Researcher: This site on a Streptomyces acyl carrier protein mixes acidic side chains, which are costly to strip of water, with nonpolar ones that favor burial. How does a nanobody accommodate both?

The target sequence is MQDLDDFVFLVSSEIGIPVTRDNVGASFDELPRWDSMLMLALLVMLERETQRRIAVPDALESTSLLDLYELAVAP

The starting nanobody is QVQLVESGGGLVRPGGSLRLSCAASGSTSSIFSMGWYRQAPGKQRELVARILPDDEIYYADSVKGRFTISRDNAKNAVYLQMNSLKPEDTAVYYCNALSKLDGVEWYWGQGTQVTVSS

Structure prediction before any mutation:
């Protein structure tokens, strides 16, 4: 996973949320097909793609997929 | 520790402009991302604009073309220029930073009220 474009592609293809660069920052409650049960699947995908674990409390403070992307790619 | 202080909020008529400022202090070298969120009464907090680590900028669809986020790294500050303001922009605006010290942490300002009303 090299950039935001890769992230939106992986979420759309593996998690099944129709996300683009235009709506990646939308709040979860406004995102089509978002289900809070998908959070764990998303964190597993991000750990696989970045080789780093995102702590669940930090993920739960996120309001959008873009927030999770920033946690995953933190320097 | 990072502290964020917002300023620039106020009352403005529809079509008007405001410029919000956010100054960071404390362990500012650990900050890698900053942005603006807002929360209207009875609604959940939503992202307004963010400068990503690679200098890409995200804007919420509702503010594209009207709001501009910018930063001044020498001052550890981020700004939100808000033009063509509408009543639906009325909210408390929060500055936010992501910082990495021992782990990744969110830091929030206290918020500044923006009211757009005739």
């Amino acid at each position: 996973m090299q950039d935001l474009d890769d992230f939106v592609f992986l979420v759309s293809s593996e998690i099944g949320i129709p996300v683009t660069r235009d709506n990646v920052g939308a709040s979860f409650d406004e995102l089509p097909r978002w289900d809070s049960m998908l959070m764990l699947a998303l964190l597993v995908m991000l750990e696989r793609e970045t080789q780093r674990r995102i702590a669940v409390p930090d993920a739960l403070e996120s309001t959008s997929l873009l927030d999770l992307y920033e946690l995953a790619v933190a320097p | 520790q990072v502290q964020l202080v917002e300023s620039g909020g106020g009352l403005v008529r529809p079509g008007g402009s405001l410029r919000l400022s956010c100054a960071a202090s404390g362990s500012t070298s650990s900050i890698f991302s900053m942005g603006w969120y807002r929360q209207a009464p009875g609604k959940q907090r939503e992202l307004v604009a963010r400068i990503l680590p690679d200098d890409e900028i995200y804007y919420a669809d509702s503010v594209k073309g009207r709001f501009t986020i910018s930063r001044d790294n020498a001052k550890n500050a981020v700004y939100l220029q808000m033009n063509s303001l509408k009543p639906e922009d009325t909210a408390v605006y929060y500055c936010n930073a992501l910082s990495k010290l021992d782990g990744v942490e969110w830091y929030w300002g206290q918020g500044t009220q923006v009211t757009v009303s005739s």

Modeller: We can compare edits with the baseline, the best design so far. All structures and outcomes here are computed predictions, not measurements. Numbering is sequential along each chain, without an antibody scheme, and edited residues are always the binder's.

Researcher: The first trial is Leu52 to Glu, in CDR2. The leucine rests against the target's helical Leu66 and Glu70.

Modeller: Predicted binding is much weaker, and the model finds no reliable pose. The edit probably removes nonpolar contact while placing a negative charge beside the target's Glu70.

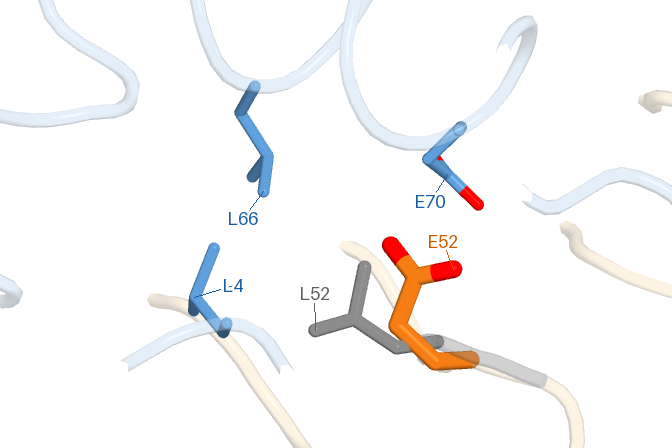
Leu52 to Glu, overlaid on the baseline pose near target Leu4, Leu66 and Glu70, with the old side chain gray, the new one orange and target residues blue. Throughout, dashed lines are the polar contacts of just the one model drawn; the text counts only contacts that most of the models share.

Researcher: What about Leu52 to Gly with Glu56 to Ile? Glu56, also in CDR2, forms a salt bridge with Arg21 in a target loop.

Modeller: This is expected to be a weaker binder. Its placement is uncertain, but glycine has no side chain to pack and isoleucine cannot pair with arginine. Either loss could matter.

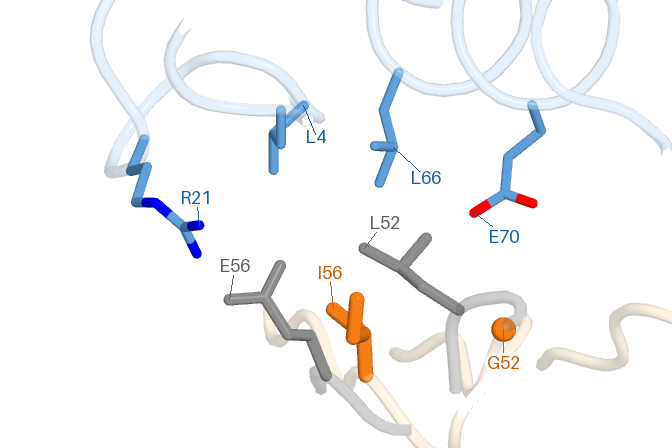
Leu52 to Gly and Glu56 to Ile, with target Arg21, Leu66 and Glu70.

Researcher: Take Glu56 to Asn with Tyr58 to Asn. This CDR2 tyrosine lies against the target's Val24, Gly25 and Leu66, and hydrogen-bonds to the backbone of Asp22 and Gly25.

Modeller: The variant is far less likely to bind, by the model, and has no dependable pose. Asparagine supplies neither the charge at 56 nor the broad ring at 58, so both footholds on the target loop may be lost.

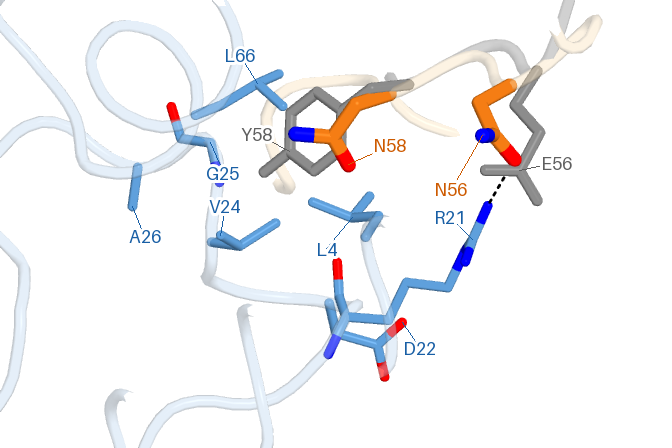
Glu56 to Asn and Tyr58 to Asn, with target Arg21, Asp22, Val24, Gly25 and Leu66.

Researcher: And Glu56 to Gly with Tyr58 to Phe, at those same contacts?

Modeller: Predicted binding is weaker, again without a settled pose. The drop is smaller than with the asparagines, perhaps because a ring remains. The hydroxyl and the acid disappear together, so their costs cannot be separated.

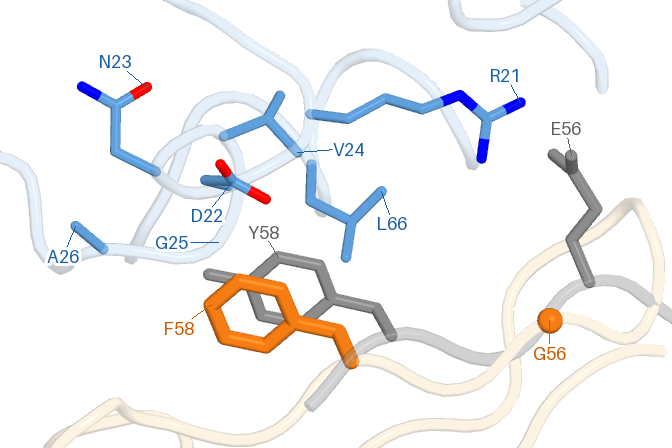
Glu56 to Gly and Tyr58 to Phe, with target Arg21, Asp22, Val24, Gly25 and Leu66.

Researcher: Next is Leu52 to Phe with Leu98 to Pro. Leu98, in CDR3, touches the target's Glu70, as Leu52 does.

Modeller: The pair is expected to hurt badly, and the model cannot place the nanobody with confidence. Phenylalanine may crowd the target helix, or proline may distort the binder's backbone at the base of CDR3.

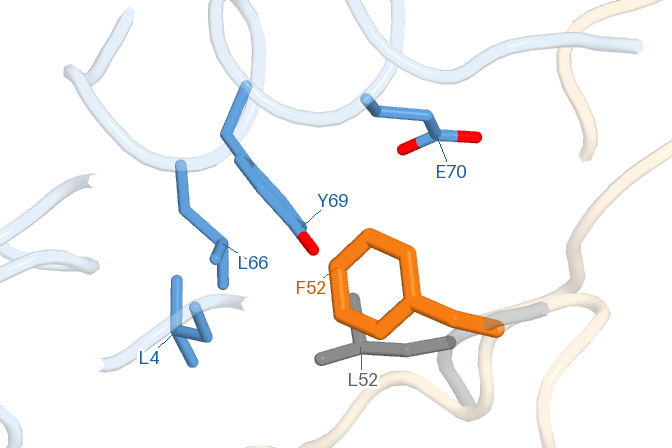
Leu52 to Phe, with target Leu4, Leu66, Tyr69 and Glu70.

Researcher: What does Leu98 to Val do alone, at that Glu70 contact?

Modeller: Predicted binding is about unchanged, so the starting design remains the baseline. Valine only grazes the target's Glu70, while contacts elsewhere are gained and lost. Leucine's packing here seems to contribute little.

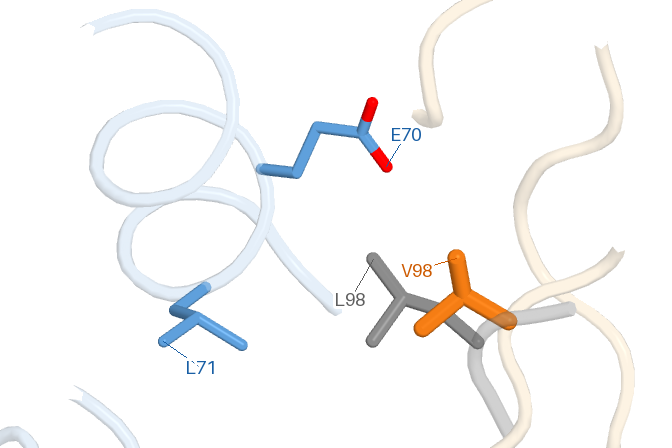
Leu98 to Val, with target Glu70 and Leu71.

Researcher: Consider Leu52 to Ile with Trp106 to Arg. The CDR3 tryptophan lies against the target's Glu61, Asp67 and Leu71.

Modeller: This is expected to be a stronger binder, and both edits enter the baseline. Arg106 forms a salt bridge with the target's Asp67, while Ile52 keeps Leu66 but loses Glu70. A positive charge plausibly suits this acidic patch better than a large ring, though the trial does not isolate it.

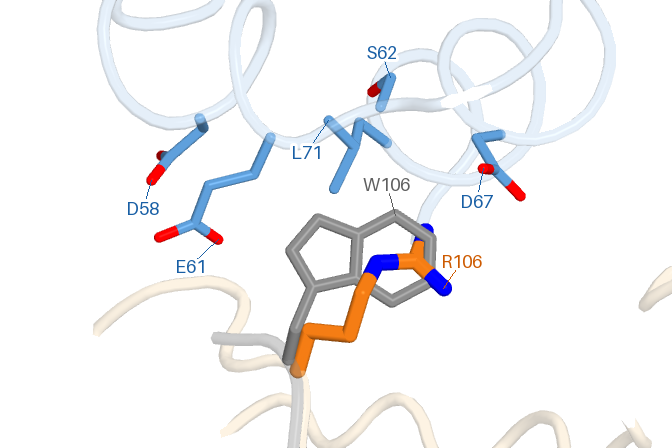
Trp106 to Arg, with target Glu61, Asp67 and Leu71.

Researcher: Now Phe32 to Ile with Arg50 to Asn. Phe32, in CDR1, touches Ala74 and Pro75 at the target's end. Arg50, in CDR2, packs against the target's Glu70 and forms a salt bridge with it.

Modeller: The model rates this much less likely to bind and gives no trustworthy pose. Leaving the target's Glu70 without its positive partner is a plausible cause, although the lost ring could contribute.

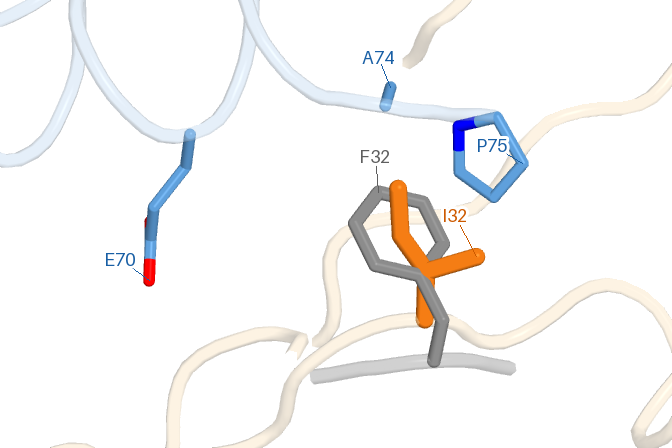
Phe32 to Ile, with target Glu70, Ala74 and Pro75.

Researcher: How about Asp54 to His? This CDR2 residue has no consistent contact with the target.

Modeller: The edit is expected to make little difference and is not kept. Histidine just brushes the target's Gln2 and Tyr69, suggesting a tolerant position at the rim.

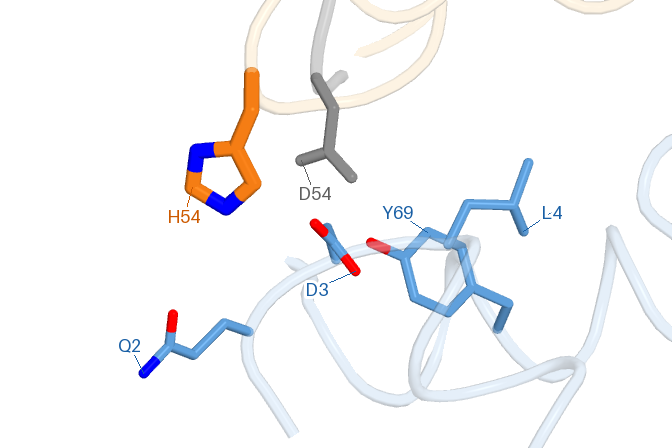
Asp54 to His, with target Gln2 and Tyr69.

Researcher: Then Ser33 to His with Val104 to Phe. Ser33, in CDR1, hydrogen-bonds to the target's Glu70, and Val104, in CDR3, touches its Leu71.

Modeller: Predicted binding is far weaker. Yet His33 keeps the hydrogen bond and adds packing, and Phe104 reaches the target's Asp58, Leu71 and Ala74. The contacts do not explain the drop, though either ring might be too bulky.

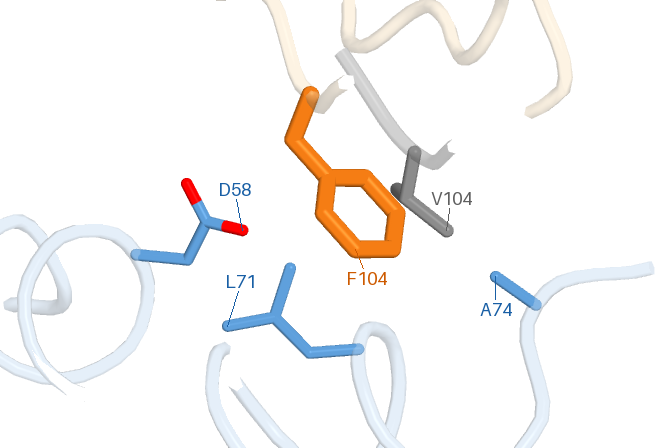
Val104 to Phe, with target Asp58, Leu71 and Ala74.

Researcher: What of Arg50 to Trp with Ile51 to Asn? Arg50 pairs with the target's Glu70, which the neighboring Ile51 hardly reaches.

Modeller: This is expected to be a much weaker binder, with no well-defined pose. Both replacements of Arg50 remove its charge and accompany large drops, suggesting that the salt bridge matters. Here, though, asparagine at 51 might also unsettle the nanobody's fold.

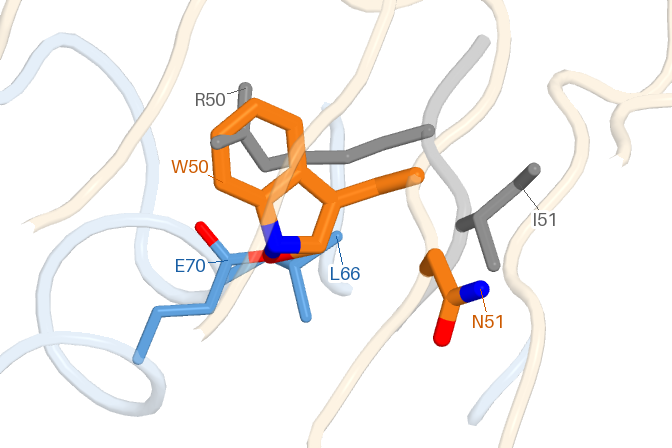
Arg50 to Trp and Ile51 to Asn, with target Leu66 and Glu70.

Researcher: Suppose Phe32 to Ile comes with Ile52 to Leu. Phe32 touches the target's Ala74 and Pro75, and Ile52 its Leu66.

Modeller: By the model, it is about as likely to bind as the baseline, which stays. Ile32 keeps the ring's partners, and Leu52 regains the target's Glu70. Since Ile32 is tolerated here, Arg50 to Asn looks the likelier cause of the earlier drop.

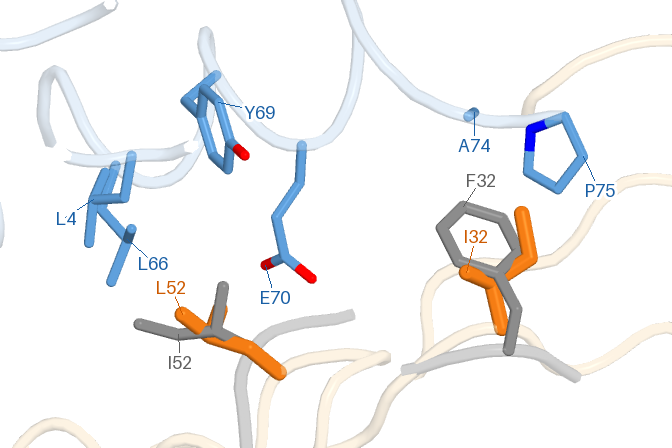
Phe32 to Ile and Ile52 to Leu, with target Leu66, Glu70, Ala74 and Pro75.

Researcher: Next, Glu56 to Asp with Leu98 to Arg. Their target partners are Arg21 and Glu70, respectively.

Modeller: Together they are expected to help, and both are carried forward. Asp56 keeps the Arg21 salt bridge. Arg98 pairs with the target's Asp67 and Glu70, hydrogen-bonds to the Asp67 backbone and lies along Leu71. A long side chain with a positive tip seems suited to acids beside a leucine, but the shorter Asp56 may share the credit.

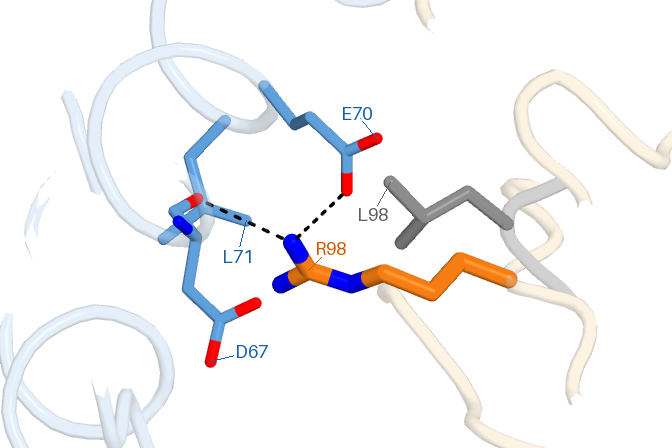
Leu98 to Arg, with target Asp67, Glu70 and Leu71.

Researcher: What about Asp56 to Glu with Val104 to Ala? Asp56 pairs with the target's Arg21, and Val104 touches its Leu71.

Modeller: Predicted binding is weaker. Glu56 leaves Arg21 and hydrogen-bonds to the target's Tyr69 and Leu4 backbone, coming close to the like-charged Asp3. Ala104 scarcely reaches Leu71, and the binder's Ile52 loses Leu66. Repulsion or lost packing could be responsible. Glu56 did pair with Arg21 earlier, so its fit appears to depend on context.

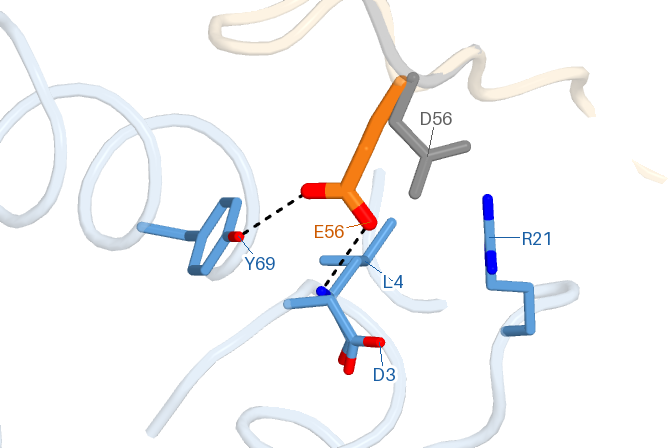
Asp56 to Glu, with target Asp3, Leu4, Arg21 and Tyr69.

Researcher: And Arg98 to Lys with Val104 to Leu? Arg98 engages the target's Asp67 and Glu70, and both residues touch its Leu71.

Modeller: Predicted binding stays about level, and neither edit is kept. Lys98 retains the salt bridges but loses the backbone hydrogen bond and the packing. Leu104 touches the target's Asp58 and Leu71. Charge may be the main requirement at 98, unless the leucine offsets a loss.

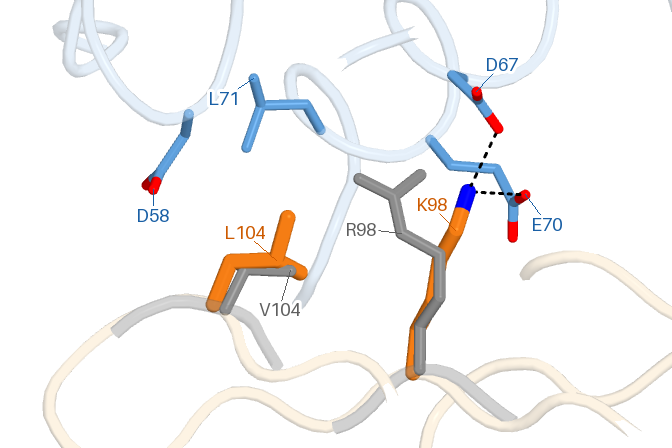
Arg98 to Lys and Val104 to Leu, with target Asp58, Asp67, Glu70 and Leu71.

Researcher: What does Ile52 to Leu do alone? In this baseline, isoleucine touches the target's Leu4, Leu66, Tyr69 and Glu70.

Modeller: The variant is more likely to bind, by the model, and becomes the baseline. Leu52 gives up Leu4 but keeps the rest. Nearby, the binder's Pro53 gains the target's Ala74, and its Asp54 hydrogen-bonds to Tyr69. Leucine branches farther from the backbone, which may seat CDR2 better. The same edit gave no gain alongside Ile32, so that partner or the earlier background may have masked it.

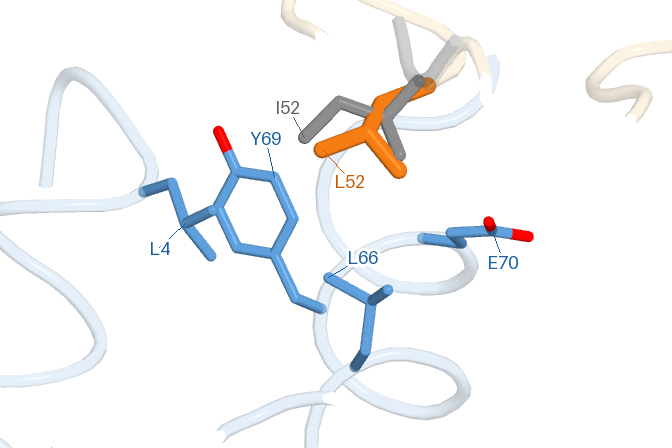
Ile52 to Leu, with target Leu4, Leu66, Tyr69 and Glu70.

Researcher: Which design comes out best overall?

Modeller: That last one, which is expected to be a much stronger binder than the start and has a confidently modelled interface. Its net edits are Glu56 to Asp, Leu98 to Arg and Trp106 to Arg.

Its sequence is QVQLVESGGGLVRPGGSLRLSCAASGSTSSIFSMGWYRQAPGKQRELVARILPDDDIYYADSVKGRFTISRDNAKNAVYLQMNSLKPEDTAVYYCNARSKLDGVERYWGQGTQVTVSS

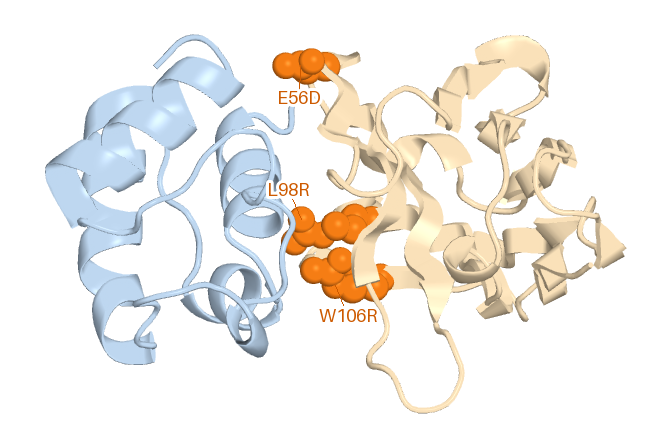
The final complex, with the target pale blue, the binder pale orange and side chains that differ from the start as orange spheres.

Researcher: What does this target want from a binder?

Modeller: The predictions favor positive side chains facing the target's helical acids: Arg50 for Glu70, and arginines at 98 and 106 for the patch around Glu61 and Asp67, with lysine a plausible alternative at 98. The target's Arg21 calls for an acid at 56, aspartate in the best design.

Around those charges, they favor nonpolar side chains that fit: Leu52 on the target's Leu66 and Tyr69, and valine or leucine at 104 on its Leu71. The binder's Tyr58 offers the target loop both a ring and hydrogen bonding, and its small Ser33 bonds to Glu70. Binder positions 32 and 54 look more tolerant.

The clearest thing to avoid is an acid at 52. Paired edits also argue, less directly, against glycine or phenylalanine there, proline at 98, losing the charge at 50 or 56, replacing Tyr58, shrinking 104 to alanine, and putting rings at 33 and 104.